Side-chain requirements for a nanobody against VacJ

An acidic surface made largely of loops poses a difficult problem for a binder, which must cover the exposed hydrophobic groups without stripping water from carboxylates that it cannot pair. This site on VacJ from Bacteroidota is such a surface, with aspartates and glutamates interspersed among nonpolar side chains along a loop and an adjoining helical patch. All structures and binding outcomes described here were computed by prediction, and none was measured in a laboratory.

Target sequence: MEPIPYYYESINRNAILVKPRKPFFKWLNEVFKDEAPVTSMEENNLYLVREMASNEDVEKWVSKNFESIFTNELNDWCTNEDEWPAQRTYKLFKEWFNIEIHSMILDLEEEPVLKE

Starting nanobody: QWQLVESGGGLVQAGGSLRLSCTASGFTFSLSDVGWYRQTAGNEREWVAFIDFEGEPNYADSVKGRFTISRDNAKNTVYLQMNSLKPEDTAVYYCAALKLNSREPNPFQFYWGQGTPVTVSS

Modelled complex:
């Protein structure tokens, strides 16, 4: 039996894919009420966090650290902070966003990831 | 290079009908929200009808029940069926494809057609 080649290595990160839900689009469309309404979004943000022991640990991290994700999602589409929801609770975050957690991220490139 | 080409505009009497067509190229039509804006002289463009990439239509209140938008992704074409036309529907109608640009004060960016005039006589 030939050995399986080892071409792909994981990175020491987990990924959080943040998908807007209907309440987010309702808010966005109220902010830009003179524009054609948006009801879906083809591309979503992928956030990297430190590698953790389980997806449950990442979910717990999100429950404690969601505020920076929430404000980044808001800022991506409305830079006027006066339009943002004033009370950004974890309950509201879960109503506005669905998250997907991915633990296997294979980097196909040899060079280190750079922040630009 | 992207392109949006409108057709179907013209002169029609009040109560009449027109069908506008717009054919797209140079971008991924099936992944775009597409539709129609209109503009009268001295005014800003206003949205009329849009259909998202999943096929869900939305209409401005002024045209609900009279206009129908549809898309044919195989032909890269969006259609606007305009029934029960009124003189206030007189405008240049622009085909538009929405490109949302994050981190902009107004993230609503568009690819625009050249426009097709519609005149509704009383």
């Amino acid at each position: 039996m030939e050995p399986i080649p080892y071409y792909y290595e994981s990175i020491n990160r987990n990924a959080i894919l943040v998908k807007p839900r209907k309440p987010f689009f309702k808010w966005l469309n109220e902010v830009f009420k003179d524009e054609a309404p948006v009801t879906s979004m083809e591309e979503n943000n992928l956030y990297l966090v430190r590698e953790m022991a389980s997806n449950e640990d990442v979910e717990k991290w999100v429950s404690k650290n969601f505020e920076s994700i929430f404000t980044n999602e808001l800022n991506d589409w409305c830079t006027n902070e006066d339009e943002w929801p004033a009370q950004r609770t974890y309950k509201l975050f879960k109503e506005w966003f669905n998250i997907e957690i991915h633990s296997m991220i294979l980097d196909l490139e040899e060079e280190p990831v750079l922040k630009e | 290079q992207w392109q949006l080409v409108e057709s179907g505009g013209g002169l029609v009497q009040a109560g009449g009908s027109l069908r506008l067509s717009c054919t797209a190229s140079g971008f991924t039509f099936s992944l775009s929200d597409v539709g129609w804006y209109r503009q009268t002289a001295g005014n800003e463009r206003e949205w009329v009808a849009f259909i998202d990439f999943e096929g869900e239509p939305n209409y401005a209140d002024s045209v609900k029940g009279r206009f129908t938008i549809s898309r044919d992704n195989a032909k890269n074409t969006v259609y606007l069926q305009m029934n029960s036309l009124k003189p206030e529907d007189t405008a240049v109608y622009y085909c538009a494809a929405l490109k949302l640009n994050s981190r902009e004060p107004n993230p609503f960016q568009f690819y625009w057609g050249q426009g097709t005039p519609v005149t509704v006589s009383s």

Residues are numbered sequentially along each chain, not by an antibody scheme, and belong to the nanobody unless assigned to the target. In the starting model, framework residues Y37 and W47, CDR2 and L31 of CDR1 lay along the target loop from E35 to E42. CDR3 met target F32, V38 and W77 and reached target E35 and D76. Each step mutated the template, meaning the best design so far, and only mutations from an improved variant were carried forward.

Step 1 introduced D52E+N58W, and the variant was predicted to bind worse. In the template's CDR2, D52 hydrogen-bonded to target T39 and N58 rested on target P37. Both replacements were larger and may have crowded the loop, but the variant could not be placed reliably and the two effects could not be separated.

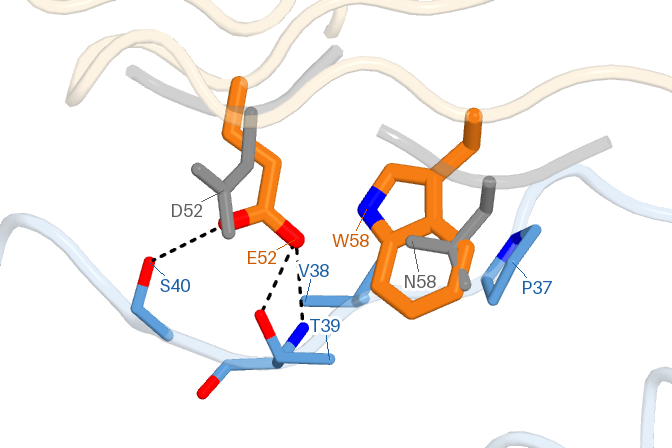
D52E+N58W beside target P37, V38, T39 and S40, with old side chains in gray, new ones in orange and target residues in blue. Throughout, dashed lines are the polar contacts of just the one model drawn; the text follows the consensus of the predictions, so the two can differ.

In step 2, L100M was predicted to weaken binding. L100 of CDR3 had packed against target V38 and W77, whereas the methionine variant gave no dependable binding geometry. Since methionine is also hydrophobic, the result suggested that the branched shape of leucine mattered as well.

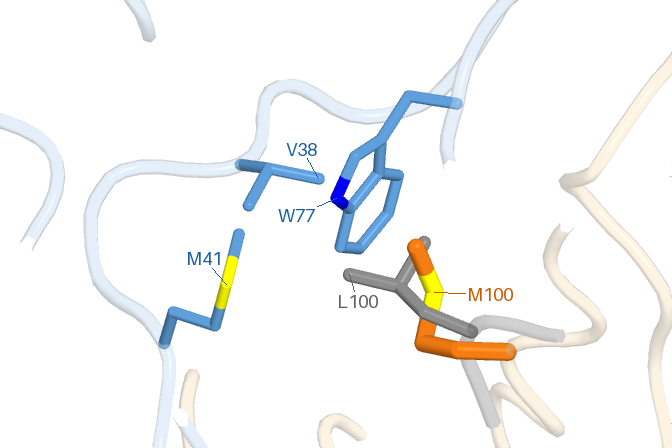
L100M with target V38, M41 and W77.

With L100F+N101D in step 3, the modelled interface deteriorated. L100 had fitted against target V38 and W77, while N101 only grazed that tryptophan, and the new contacts were uncertain. A rigid ring may have fitted poorly, or the added carboxylate may have been unwelcome near an acidic surface.

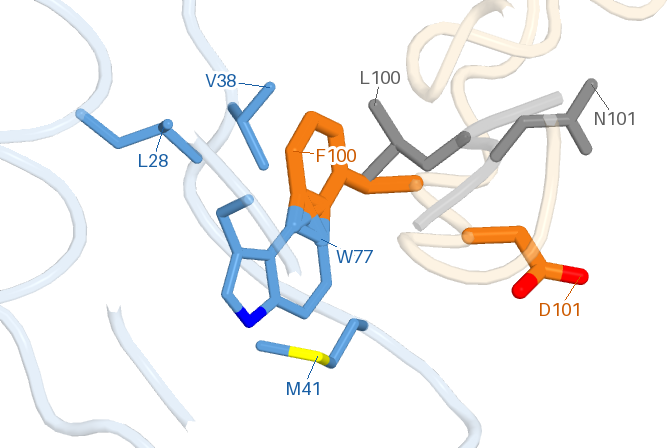
L100F+N101D with target L28, V38, M41 and W77.

Step 4, F108Y, gave a variant predicted to bind worse. F108 of CDR3 had lain against target F32, E35 and V38. No trustworthy arrangement emerged for tyrosine, but it differs only by a hydroxyl, which may have lacked room or a hydrogen-bond partner in this partly nonpolar patch.

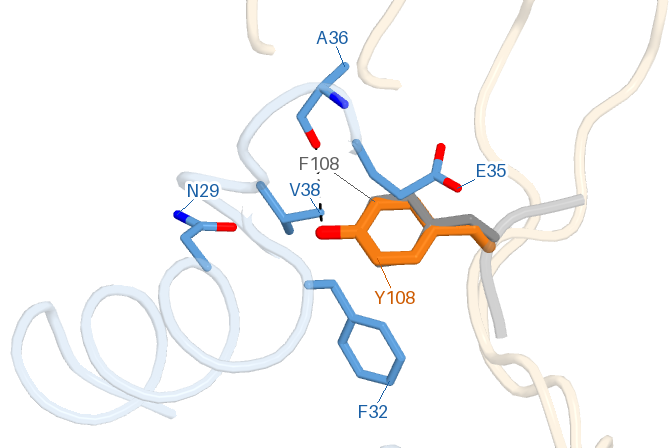
F108Y among target N29, F32, E35, A36 and V38.

Step 5 combined L31N+S102T+F108I and was predicted to weaken binding. L31 had touched target E42, S102 had met target D76 and W77, and F108 had covered the patch around target F32. The variant's placement was unresolved. Added polarity in CDR1, or branching close to the backbone at either CDR3 position, could have been responsible.

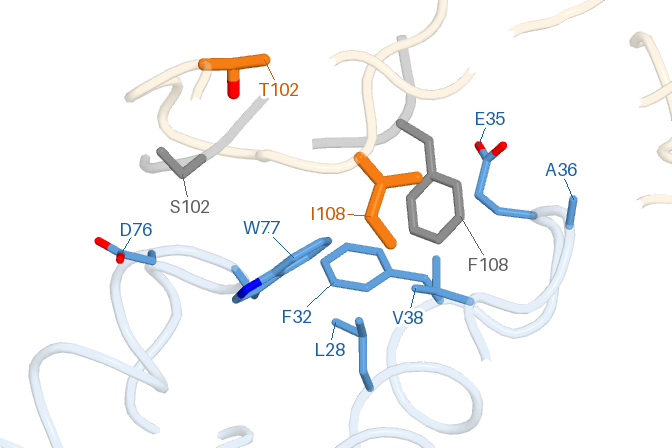
F108I and S102T with target F32, E35, V38, D76 and W77.

The modelled interface deteriorated on making F53E in step 6. The CDR2 phenylalanine had spread across target S40, M41 and E42, and the variant had no well-defined position on the target. Glutamate plausibly cost a broad packing surface while bringing a like charge toward target E42.

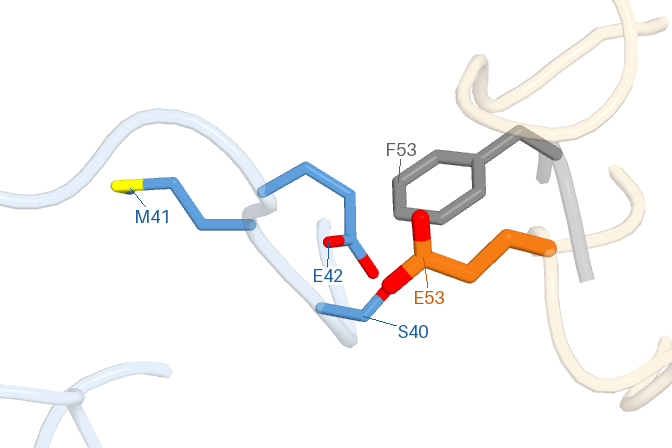
F53E beside target S40, M41 and E42.

In step 7, the R103N variant was predicted to bind worse. R103 of CDR3 had engaged target D76 through packing, a salt bridge and a hydrogen bond between the two backbones. Contacts for asparagine could not be assigned, but a neutral amide cannot form the salt bridge and presumably offered nothing in compensation.

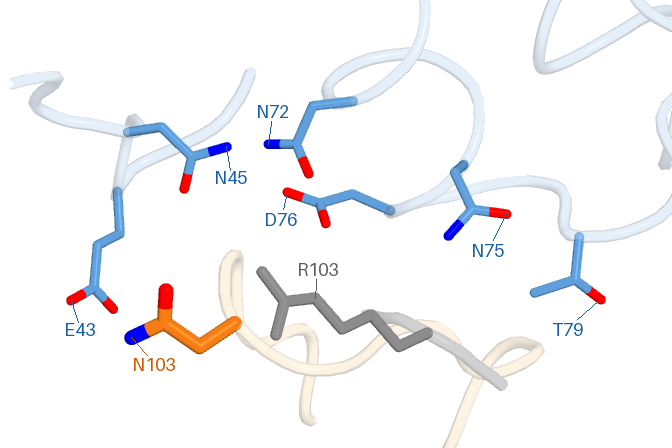
R103N laid onto the template's pose, near target E43, N45, N75, D76 and T79.

Step 8 paired E54D+L100T, and the modelled interface deteriorated. E54 of CDR2 had only brushed target S40, while L100 sat against target V38 and W77. The variant could not be positioned with confidence. A smaller, more polar threonine probably covered those hydrophobic groups poorly, although E54D may also have contributed.

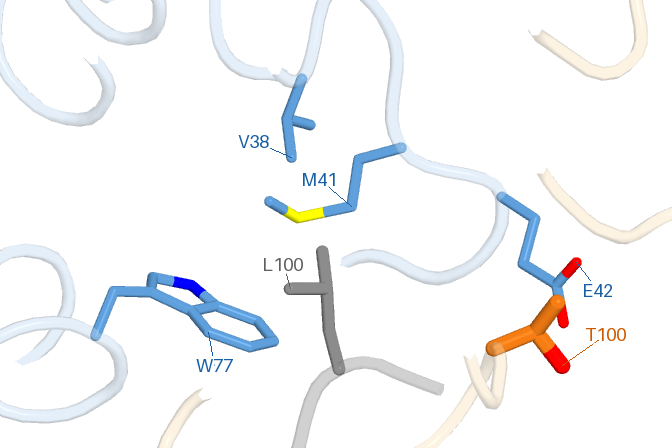
L100T laid onto the template's pose, near target V38, M41, E42 and W77.

Step 9 introduced S32T+S102P+R103G, and the variant was predicted to bind far better, becoming the template. Position 32 in CDR1 made no consistent contact before or after. P102 packed against target D76 and W77 as serine had, while G103 gave up the salt bridge and packing but kept the backbone hydrogen bond to target D76. Nearby, F108 exchanged target E35 for target L28 and W77, and P107 lost target F32. Proline restricts the backbone and glycine permits angles that other residues disfavor, so the pair may have seated CDR3 more comfortably, though no single mutation could be credited.

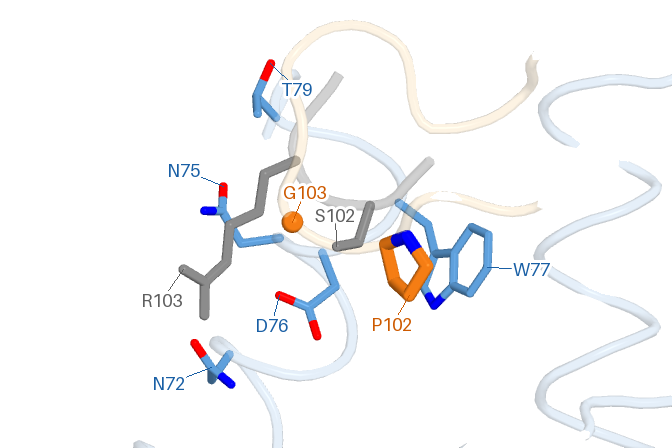
R103G and S102P with target N72, N75, D76, W77 and T79.

In step 10, D52N+E54V+P107V was predicted to weaken binding. N52 retained the hydrogen bond to target T39, V107 still packed against target W77, and V54 lost only a marginal contact with target S40. These small differences did not explain the outcome.

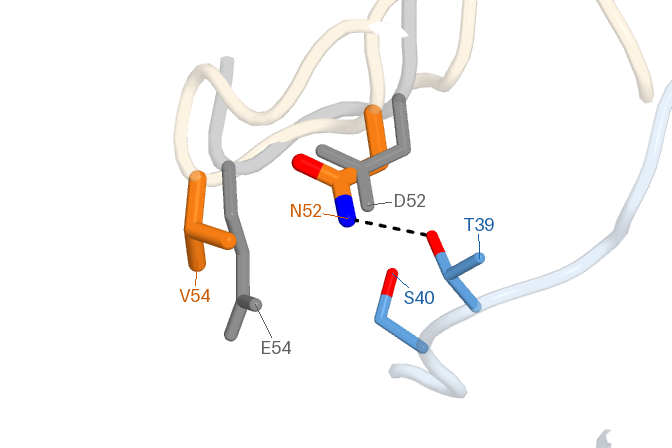
D52N and E54V beside target T39 and S40.

With E54T+F108S+F110Y in step 11, the modelled interface deteriorated sharply. Where F108 had packed against target L28, F32, V38 and W77, serine merely skimmed target E35 and W77. Y37 also lost its hydrogen bond to target E35, while positions 54 and 110 remained peripheral. Loss of hydrophobic bulk at 108 was the likeliest cause, although it was not tested alone.

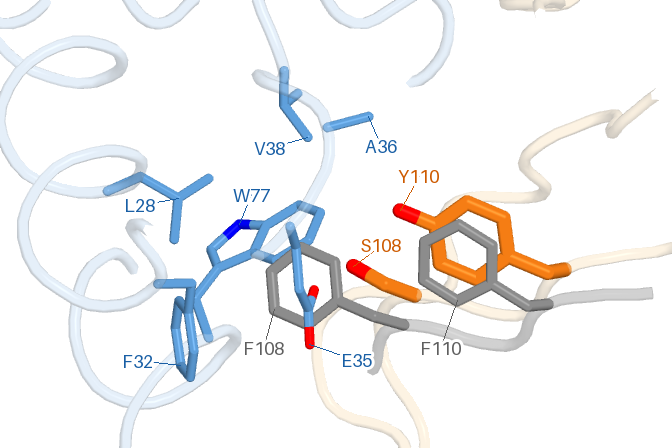
F108S and F110Y with target L28, F32, E35, A36, V38 and W77.

Step 12 made the single mutation G103K, which was predicted to weaken binding greatly. Glycine had bonded to the backbone of target D76, and the lysine variant yielded no reliable complex. A positive charge might seem suited to a neighboring aspartate, but the small size or backbone freedom of glycine appeared to matter more.

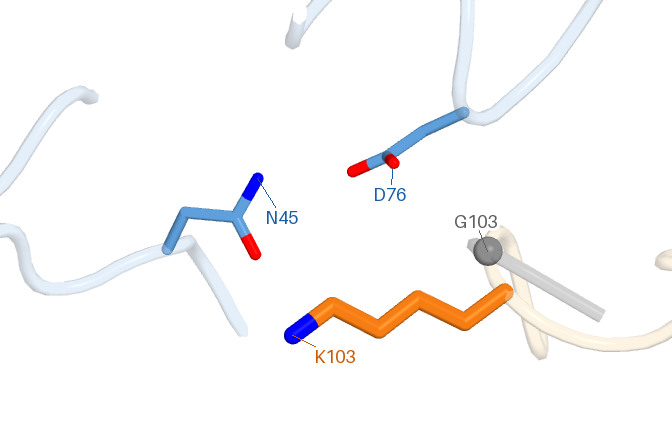
G103K near target N45 and D76.

The E54D variant of step 13 was predicted to bind worse. Shortening the side chain by one methylene preserved its charge but removed its light contact with target S40. Reach may therefore have mattered, although so faint a contact offered only a partial explanation.

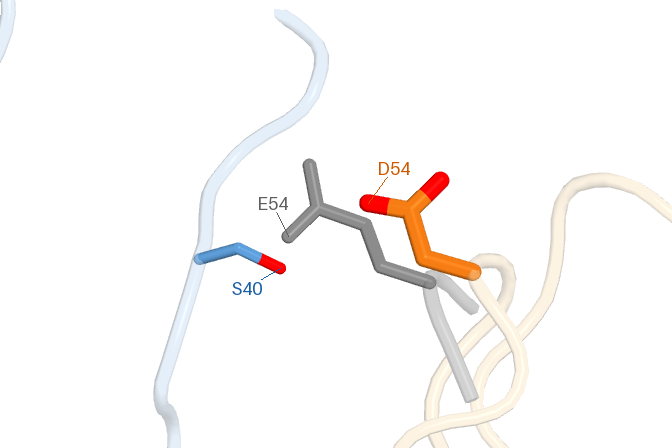
E54D beside target S40.

Step 14 introduced P102R+N106S, and the modelled interface improved, so both mutations entered the template. R102 kept the packing against target D76 and W77, and added a salt bridge to target D76 and hydrogen bonds to target N45 and the backbone of target E43. S106 touched target F32, where asparagine had made no lasting contact. Elsewhere in CDR3, E104 gained a backbone hydrogen bond with target T79, P107 regained target F32, and F108 returned from target L28 and W77 to target E35. A long, positive hydrogen-bond donor plausibly suited this acidic region, but its share of the gain was not isolated.

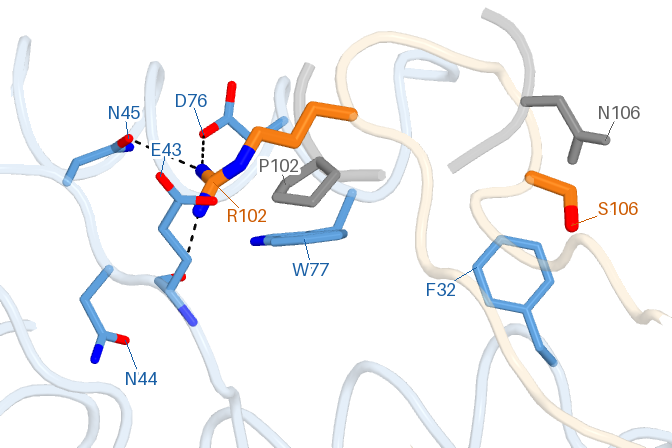
P102R+N106S with target F32, E43, N45, D76 and W77.

In step 15, F108L was predicted to strengthen binding and was carried forward. Leucine retained target F32 but gave up the ring's packing against target E35 and V38. R102 gained a salt bridge to target E73 and now packed against target N45 instead of hydrogen-bonding to it, while D52 settled against target S40. The contacts of E104 with target T79 and of S106 with target F32 were lost. A smaller side chain that was still hydrophobic may have let the rest of the interface sit more favorably.

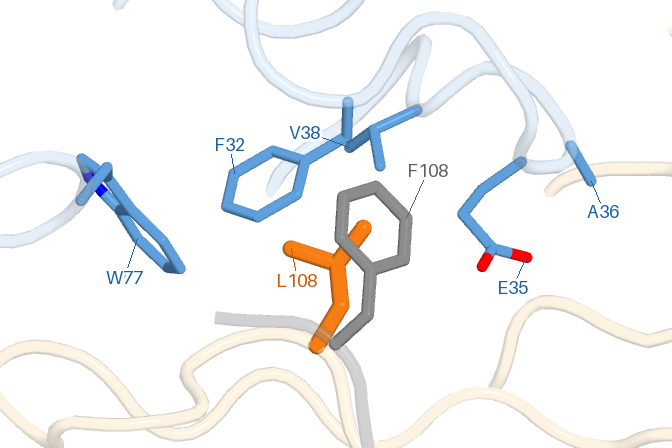
F108L among target F32, E35, A36, V38 and W77.

Step 16, R102P+P105E+Q109E, left predicted binding essentially unchanged, and the template was retained. Proline kept the packing against target D76 and W77 but lost arginine's salt bridges and hydrogen bond, and D52 and E54 no longer packed against target S40. Positions 105 and 109 had no stable contact in either form. The contacts did not account for the even result, which cautioned against treating R102 as indispensable.

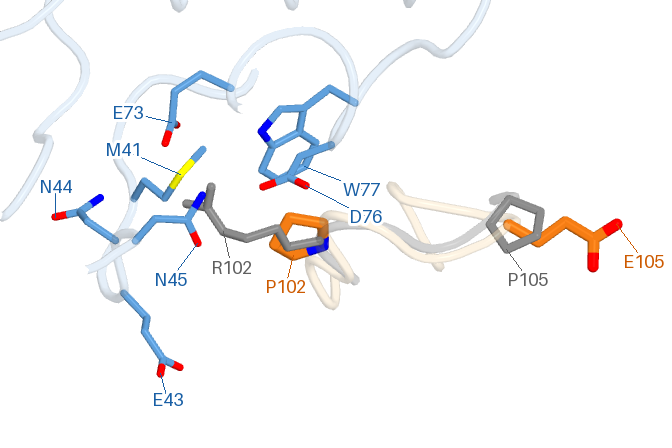
R102P and P105E with target E43, N45, E73, D76 and W77.

With D52E alone in step 17, the modelled interface deteriorated. Glutamate still hydrogen-bonded to target T39 and S40, but neither it nor E54 packed against that serine, and Y37 lost its packing against target A36. The extra methylene may have held the target loop farther away, which would also fit step 1.

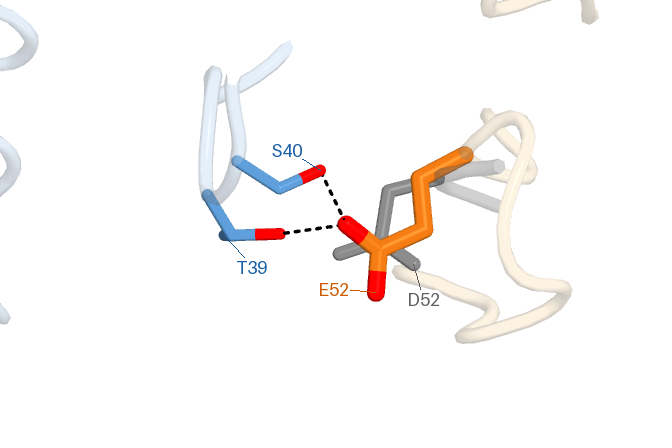
D52E beside target T39 and S40.

Step 18 combined D33L+G103N, giving a variant predicted to bind far worse. D33 of CDR1 had scarcely reached target S40, whereas G103 bonded to the backbone of target D76. No credible placement was obtained for the variant. The result agreed with a preference for glycine at 103, although an effect of D33L could not be excluded.

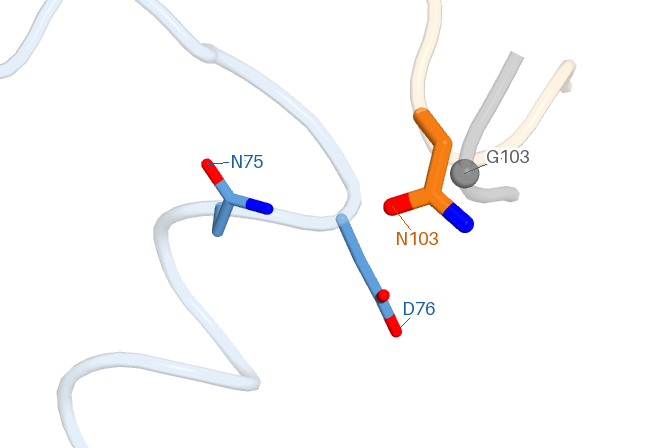
G103N near target N75 and D76.

In step 19, E54K+E104N+P107W was predicted to weaken binding severely. E54 had rested on target S40, E104 had lightly touched target D76, and P107 had packed against target F32 and W77. The new contacts could not be established. Tryptophan may have been too large for proline's place or altered the shape of CDR3, but either charge change could also have contributed.

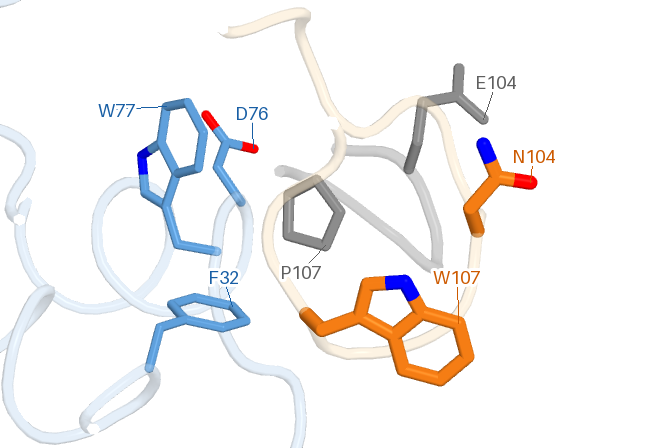
P107W and E104N laid onto the template's pose, near target F32, D76 and W77.

The best design overall was the template from step 15, which differed from the start by S32T+S102R+R103G+N106S+F108L. It was predicted to bind far better than the starting nanobody, and its interface was modelled with confidence.

Final nanobody: QWQLVESGGGLVQAGGSLRLSCTASGFTFSLTDVGWYRQTAGNEREWVAFIDFEGEPNYADSVKGRFTISRDNAKNTVYLQMNSLKPEDTAVYYCAALKLNRGEPSPLQFYWGQGTPVTVSS

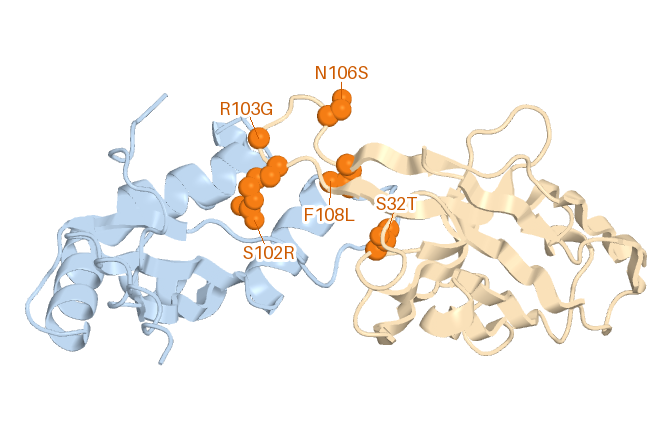
The whole final complex, with the target in pale blue, the nanobody in pale orange and side chains that differ from the start as orange spheres.

Taken together, the predictions favored a binder that followed the target loop closely. Y37 hydrogen-bonded to target E35, and W47 and F50 packed around target A36, although these three positions were never varied. In CDR2, the preferred side chains were a short aspartate at 52 for target T39 and S40, an aromatic ring at 53 across target S40 to E42, and glutamate at 54. In CDR3, the predictions favored leucine at 100 against target V38, M41 and W77, a compact proline at 107 against target F32 and W77, and leucine at 108 against target F32. Glycine was preferred at 103, where the backbone bonded to target D76. Arginine at 102 complemented target E73 and D76, though a variant with proline there performed comparably.

The predictions argued against lengthening 52, shortening 54, placing an acid at 53, or replacing L100 or G103. Variants with a hydroxyl-bearing residue at 108 or a replacement for P107 also fared worse, mostly in combination with other mutations. Despite the acidity of the site, both variants that introduced lysine were predicted to bind far worse, so positive charge appeared useful only where it could reach a carboxylate without compromising the fit of the binder's loops.